# Shaping a minibinder against a DUF2087 protein

The target is a DUF2087 domain-containing protein from Cellulomonadaceae, and the sequence used here may be a single domain of it. The site is a mostly helical surface, rich in leucine, alanine and valine, with loops at its edges.

Target sequence: MDPTADDARALARGASQLAALSQPDVAAVVASLPRRPGSTASLTEVATAAGLDIRAVGKAVARGRDAGVLRLEGDAVGLDPDGADRAVADLVARTPLGAALVERPELRAEAPYGMVHGVPSGEQAHALLQVVVEQLPREEMTEPQVTALLGHLGDDPVGLRRALVDAGLPWRTPDGSRYRRQDAA

The binder has 64 residues and meets this surface with two helices.

Starting binder: MKKFDFSGVPESSRKQLEKLIKDLERLLAFKPIFAKNPELYAGIIQFAELVIRAAIEYAKKKAK

Every structure and binding change here comes from a computer prediction, and none is measured. Each step makes one or more swaps in the template, meaning the best binder so far.

## Where the two helices meet the target

What affinity change should we expect from L27→E + G43→E? An increase is predicted. On helix 1, binder L27 lies against target S22, P24 and A27, whereas glutamate only grazes S22. On helix 2, G43 has no steady partner, and its replacement just reaches target Y113.

Elsewhere, binder D5, I44 and F47 pick up target H152, L21 and L91, respectively. Binder N37 loses its hydrogen bond to the backbone of target A31, and binder A55 eases away from target L11. The gain may come from this broader resettling, and neither swap can claim it alone. Both enter the template.

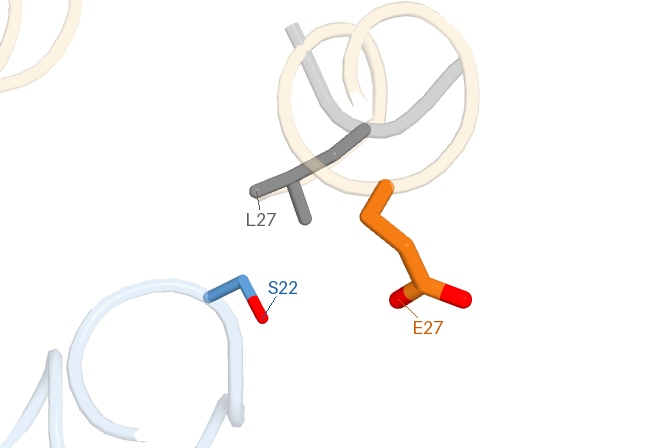
L27→E near target S22, with the old binder laid onto the new pose; close-ups show the old side chain in gray, the new in orange and target residues in blue. The close-ups each come from a single predicted structure, whose polar contacts are dashed; only those that persist from model to model count as bonds in the text.

Which should bind more strongly, D23→Q + Q46→N or the template? The variant appears stronger in the prediction. Binder position 23 sheds a negative charge but has no lasting target contact either way. Position 46 keeps its amide on a shorter side chain and still rests on target Y113. These contacts leave the gain unexplained. Both swaps carry forward.

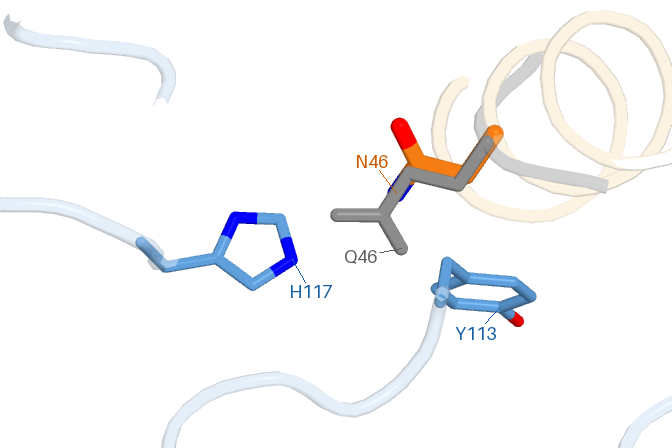
Q46→N beside target Y113 and H117.

Is Q16→F expected to keep, gain or lose binding? It is likely to keep it. Neither side chain at this helix 1 position settles against the target, so the aromatic ring apparently has nothing to grip. The template retains Q16.

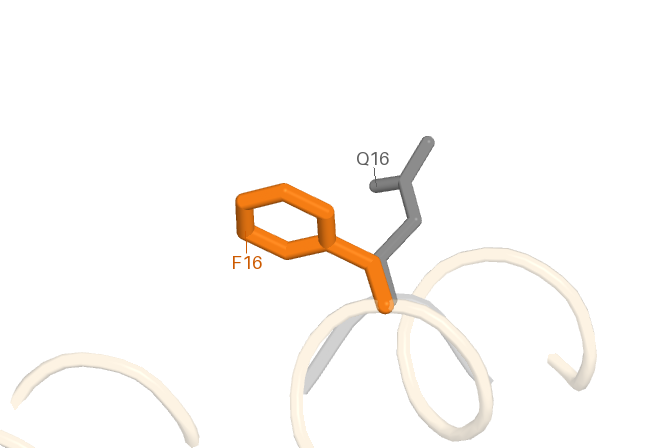
Q16→F, with no target residue close enough to draw.

## Along helix 2

Would L40→Y + E57→L hurt the binder's grip? No, predicted binding holds steady. Binder L40 touches target V30 and A31, while tyrosine touches A27 and V30 and forms a hydrogen bond to the backbone of target L21. Farther along, binder position 57 trades target P96 for T95.

Binder F47 and V51 also gain target L21 and A15, respectively, but binder F47 and A54 both leave target L91. The gains and losses may simply cancel, and neither swap is kept.

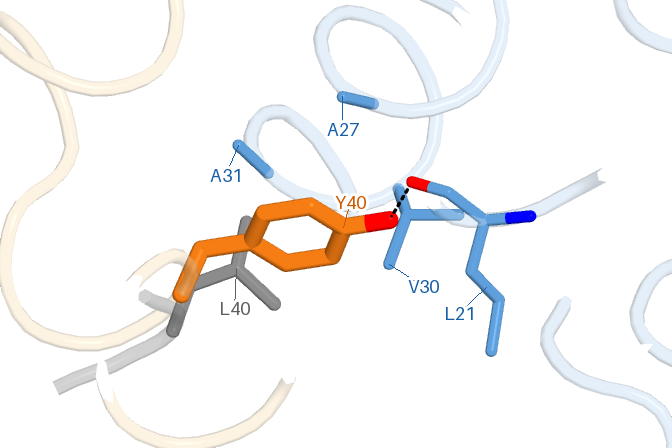
L40→Y among target L21, A27, V30 and A31.

What does N37→Q + L50→Y mean for binding? Predicted binding is greatly reduced. In the template, loop residue N37 only brushes target A31 and R35, while L50 nestles among target V88, L91, V92 and Y113. The variant cannot be placed reliably, so its contacts are unknown. A larger ring with a polar tip may fit poorly in leucine's greasy niche, though the loop swap could contribute. The template stands.

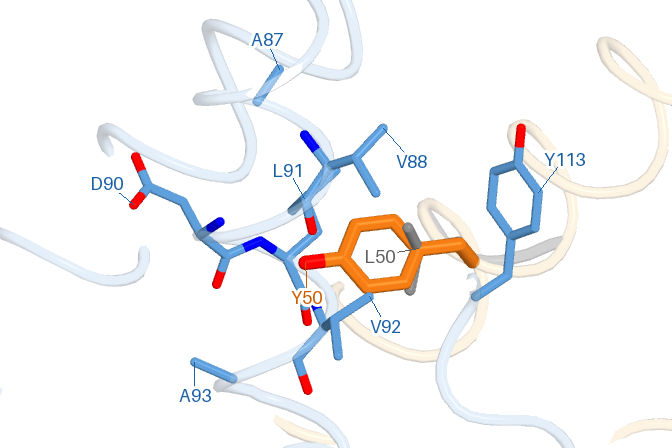
L50→Y laid onto the earlier design's pose, near target V88, L91, V92 and Y113.

Is the binder improved by R53→P + A54→V? It appears not, as modelled binding worsens sharply. Binder R53 normally hydrogen-bonds to the backbone of target Y113 and leans on M115, while binder A54 sits against target L91. No dependable arrangement emerges for the variant. Proline cannot supply arginine's hydrogen bond and tends to disrupt helices, and valine adds branched bulk, so either could be responsible. Both are dropped.

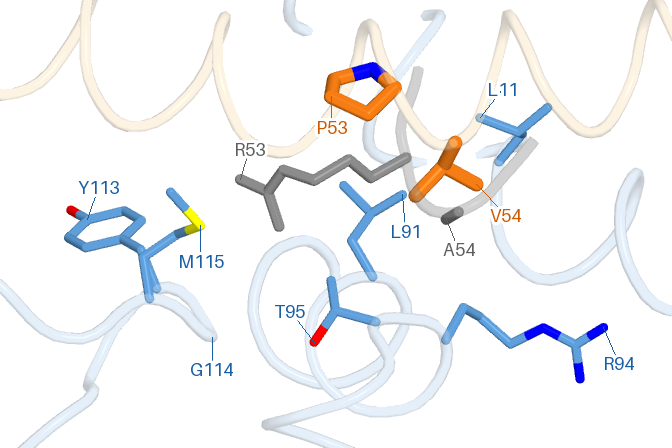
R53→P + A54→V, with target residues including L91, Y113 and M115.

How is affinity expected to change with F47→S + K62→T? It should fall steeply. The ring of binder F47 spans target G14, Q17, L18, V88 and L91, whereas serine merely skims Y113. Binder position 62 goes from no steady contact to a faint one with target T4, and binder L40 loses target V30. Removing so much nonpolar packing is the likeliest cause, although the swaps are not tested separately. The template is unchanged.

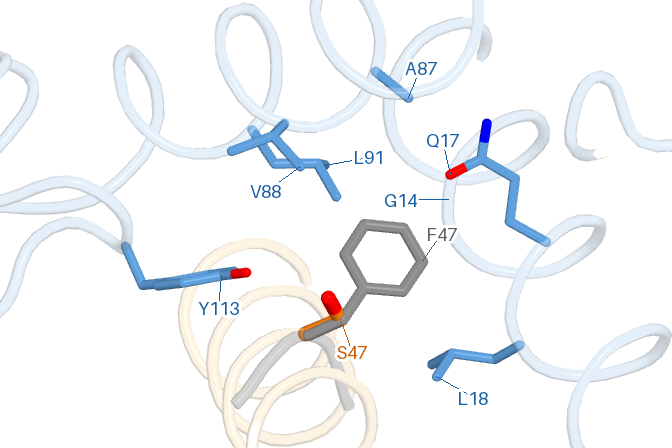
F47→S amid target G14, Q17, L18, V88, L91 and Y113.

## The binder's two ends and the adjoining helical turns

How does K2→S + Y58→L rank against the template? The two look equivalent in predicted binding. Binder K2 lightly touches target M115, G154 and D155, and serine gives up those contacts. At binder position 58, leucine covers target T4, D7, A8 and L11 just as tyrosine does, suggesting that a nonpolar side chain can serve here without a ring. Neither swap is adopted.

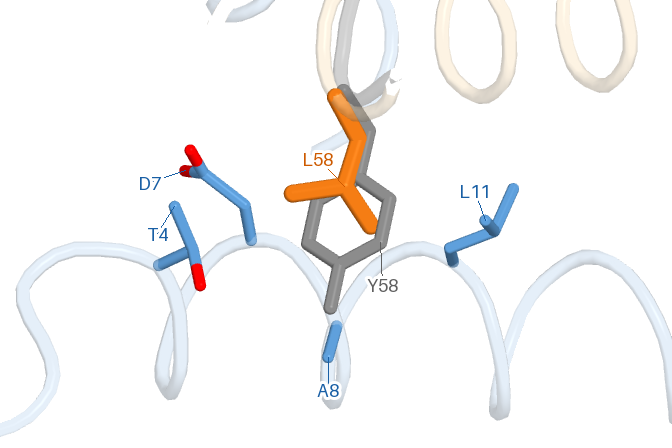
Y58→L against target T4, D7, A8 and L11.

Should we expect K2→R + A55→S to keep, gain or lose binding? It is likely to lose a great deal. Arginine drops the light contacts of binder K2. Serine retains the glancing contact of binder A55 with target L11 and adds one with L91, while binder F34 shifts from target A27 to A31.

These small changes do not readily explain so large a loss. One possibility is that a hydroxyl is costly beside two leucines, whose side chains offer it no hydrogen bond. The pair is set aside.

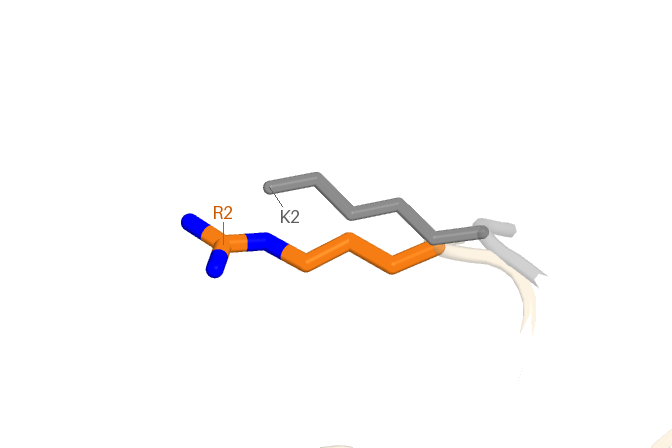
K2→R, with the old binder laid onto the new pose and no target residue near enough to draw.

Would N46→Q + A55→F loosen the binder's hold? Yes, it is predicted to weaken binding severely. The template's N46 rests on target Y113, and its A55 just reaches target L11, but the variant has no trustworthy placement. Glutamine at 46 also meets Y113 in earlier designs, so suspicion falls mainly on the bulky ring at 55, where there may be little room. Neither swap stays.

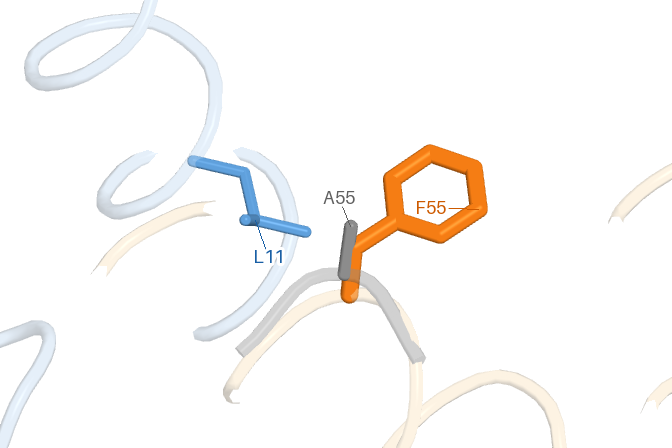
A55→F near target L11, laid onto the earlier design's pose.

What is the consequence of D5→N + R53→E? Computed binding is much reduced. In the template, D5 lies against target H152, and R53 engages target Y113 and M115. Where their replacements sit is uncertain, since no convincing complex is found. Glutamate is shorter than arginine, reverses its charge and cannot donate the same hydrogen bond. That plausibly matters, though D5→N may share the blame. The template stays as it is.

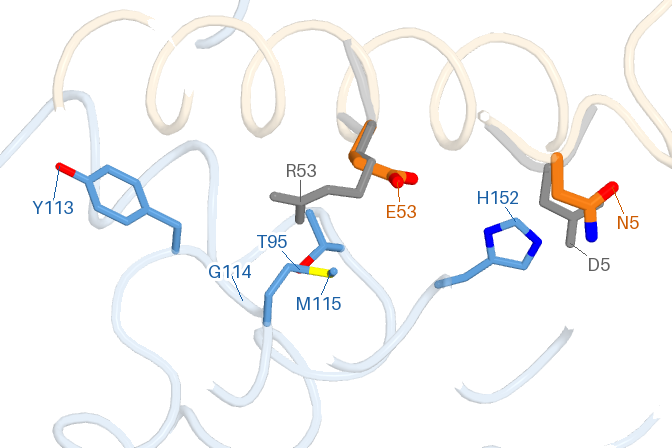
D5→N + R53→E laid onto the earlier design's pose, near target Y113, M115 and H152.

Does L50→W + R53→V improve the binder? It seems not, with predicted binding far worse. The swaps alter both the leucine seated among target V88, L91, V92 and Y113 and the arginine bonded to the Y113 backbone. The variant's position cannot be settled. Tryptophan may be too large, as tyrosine may be, and valine's side chain makes no hydrogen bonds. Both are discarded.

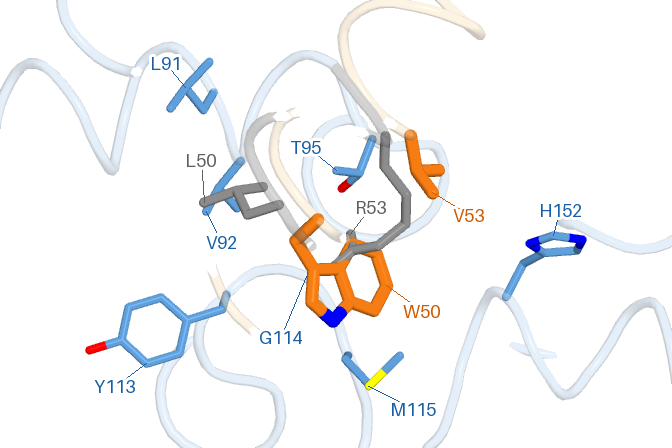
L50→W + R53→V, with target residues including L91, V92, Y113 and M115.

What change in affinity is expected for A55→T + Y58→Q? A decrease is predicted. Threonine, like alanine, only grazes target L11. Glutamine keeps the tyrosine's contacts with target D7 and L11 but loses T4 and A8. Since leucine preserves that coverage, the thinner, more polar packing may be at fault, as may threonine's hydroxyl and branching. The template keeps A55 and Y58.

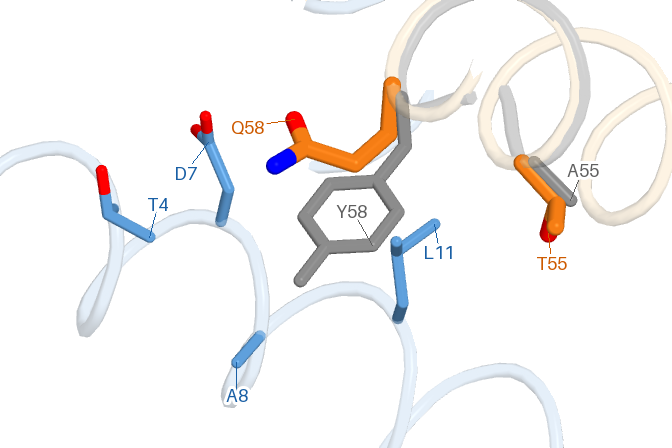
A55→T + Y58→Q beside target T4, D7, A8 and L11.

## Along helix 1

Which is predicted to bind more strongly, E27→I or the template? The variant comes out ahead. Where glutamate only brushes target S22, isoleucine sits against both L21 and S22. Binder L20 gains target L18, and binder Q23 gains target L18 and A19. Meanwhile, binder L24, L28 and L40 release target L18, S22 and A31, respectively.

This lone swap earns the credit, probably because a nonpolar side chain suits the surface around target L21. The earlier gain with glutamate comes paired with G43→E, so it need not reflect any preference for charge here. I27 joins the template.

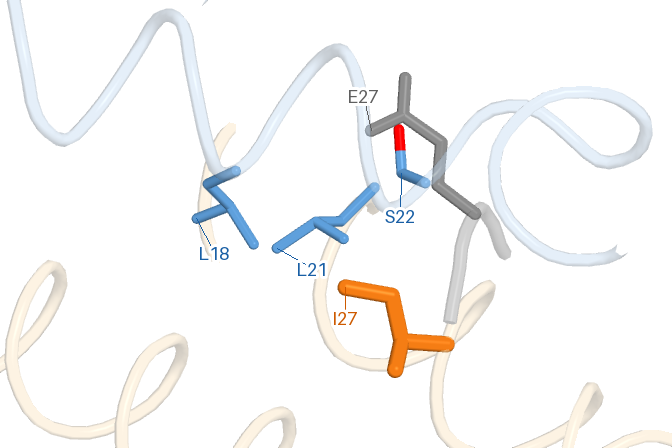
E27→I near target L18, L21 and S22, with the old binder laid onto the new pose.

Is S13→E likely to keep, gain or lose binding? It is expected to keep it. Neither serine nor glutamate makes a lasting target contact from this binder position, so the added charge seems to matter little. The template retains S13.

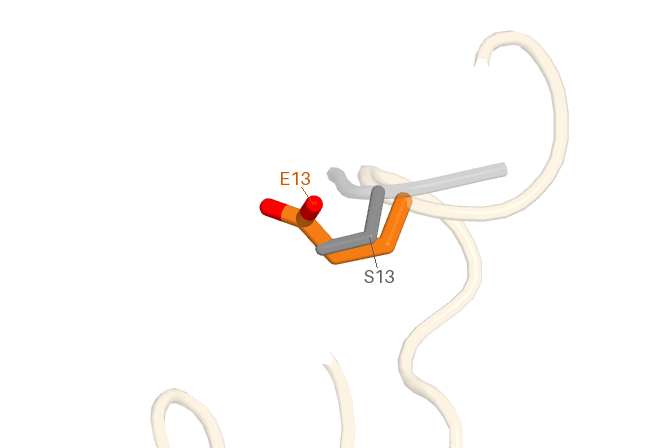
S13→E, with no target residue within drawing range.

## The interface as a whole

The best design carries D23→Q + L27→I + G43→E + Q46→N. Its interface is modelled with confidence, and its predicted binding is far better than that of the starting binder.

Final binder: MKKFDFSGVPESSRKQLEKLIKQLERILAFKPIFAKNPELYAEIINFAELVIRAAIEYAKKKAK

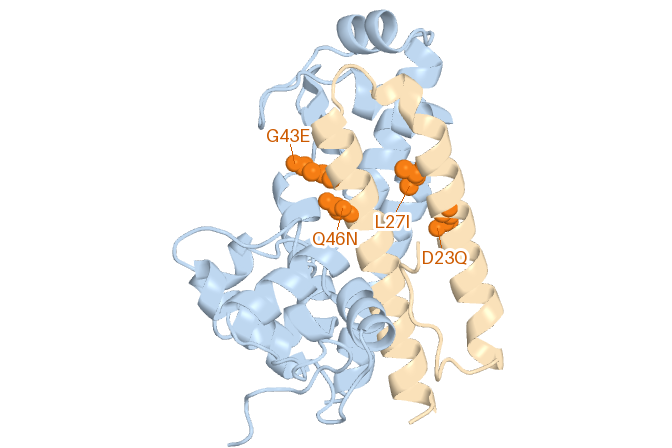
The final complex, with the target in pale blue, the binder in pale orange and side chains that differ from the start as orange spheres.

The predictions favor a nonpolar core on binder helix 2, with phenylalanine at 47 reaching from target G14 to L91 and leucine at 50 among target V88, L91, V92 and Y113. Beside it, they favor arginine at 53 for the Y113 backbone, alanines at 54 and 55, and tyrosine or leucine at 58 over target L11. On helix 1, isoleucine at 27 is preferred to glutamate. Binder F30, I33 and F34 cover the area around target A27, and binder K61 forms a salt bridge with target D7, though no step tests these positions.

Swaps at binder positions 13 and 16 bring no predicted benefit. The changes to avoid, all inferred from paired swaps, are shrinking F47, putting a large ring at 50, replacing R53, and adding bulk or polarity at 55.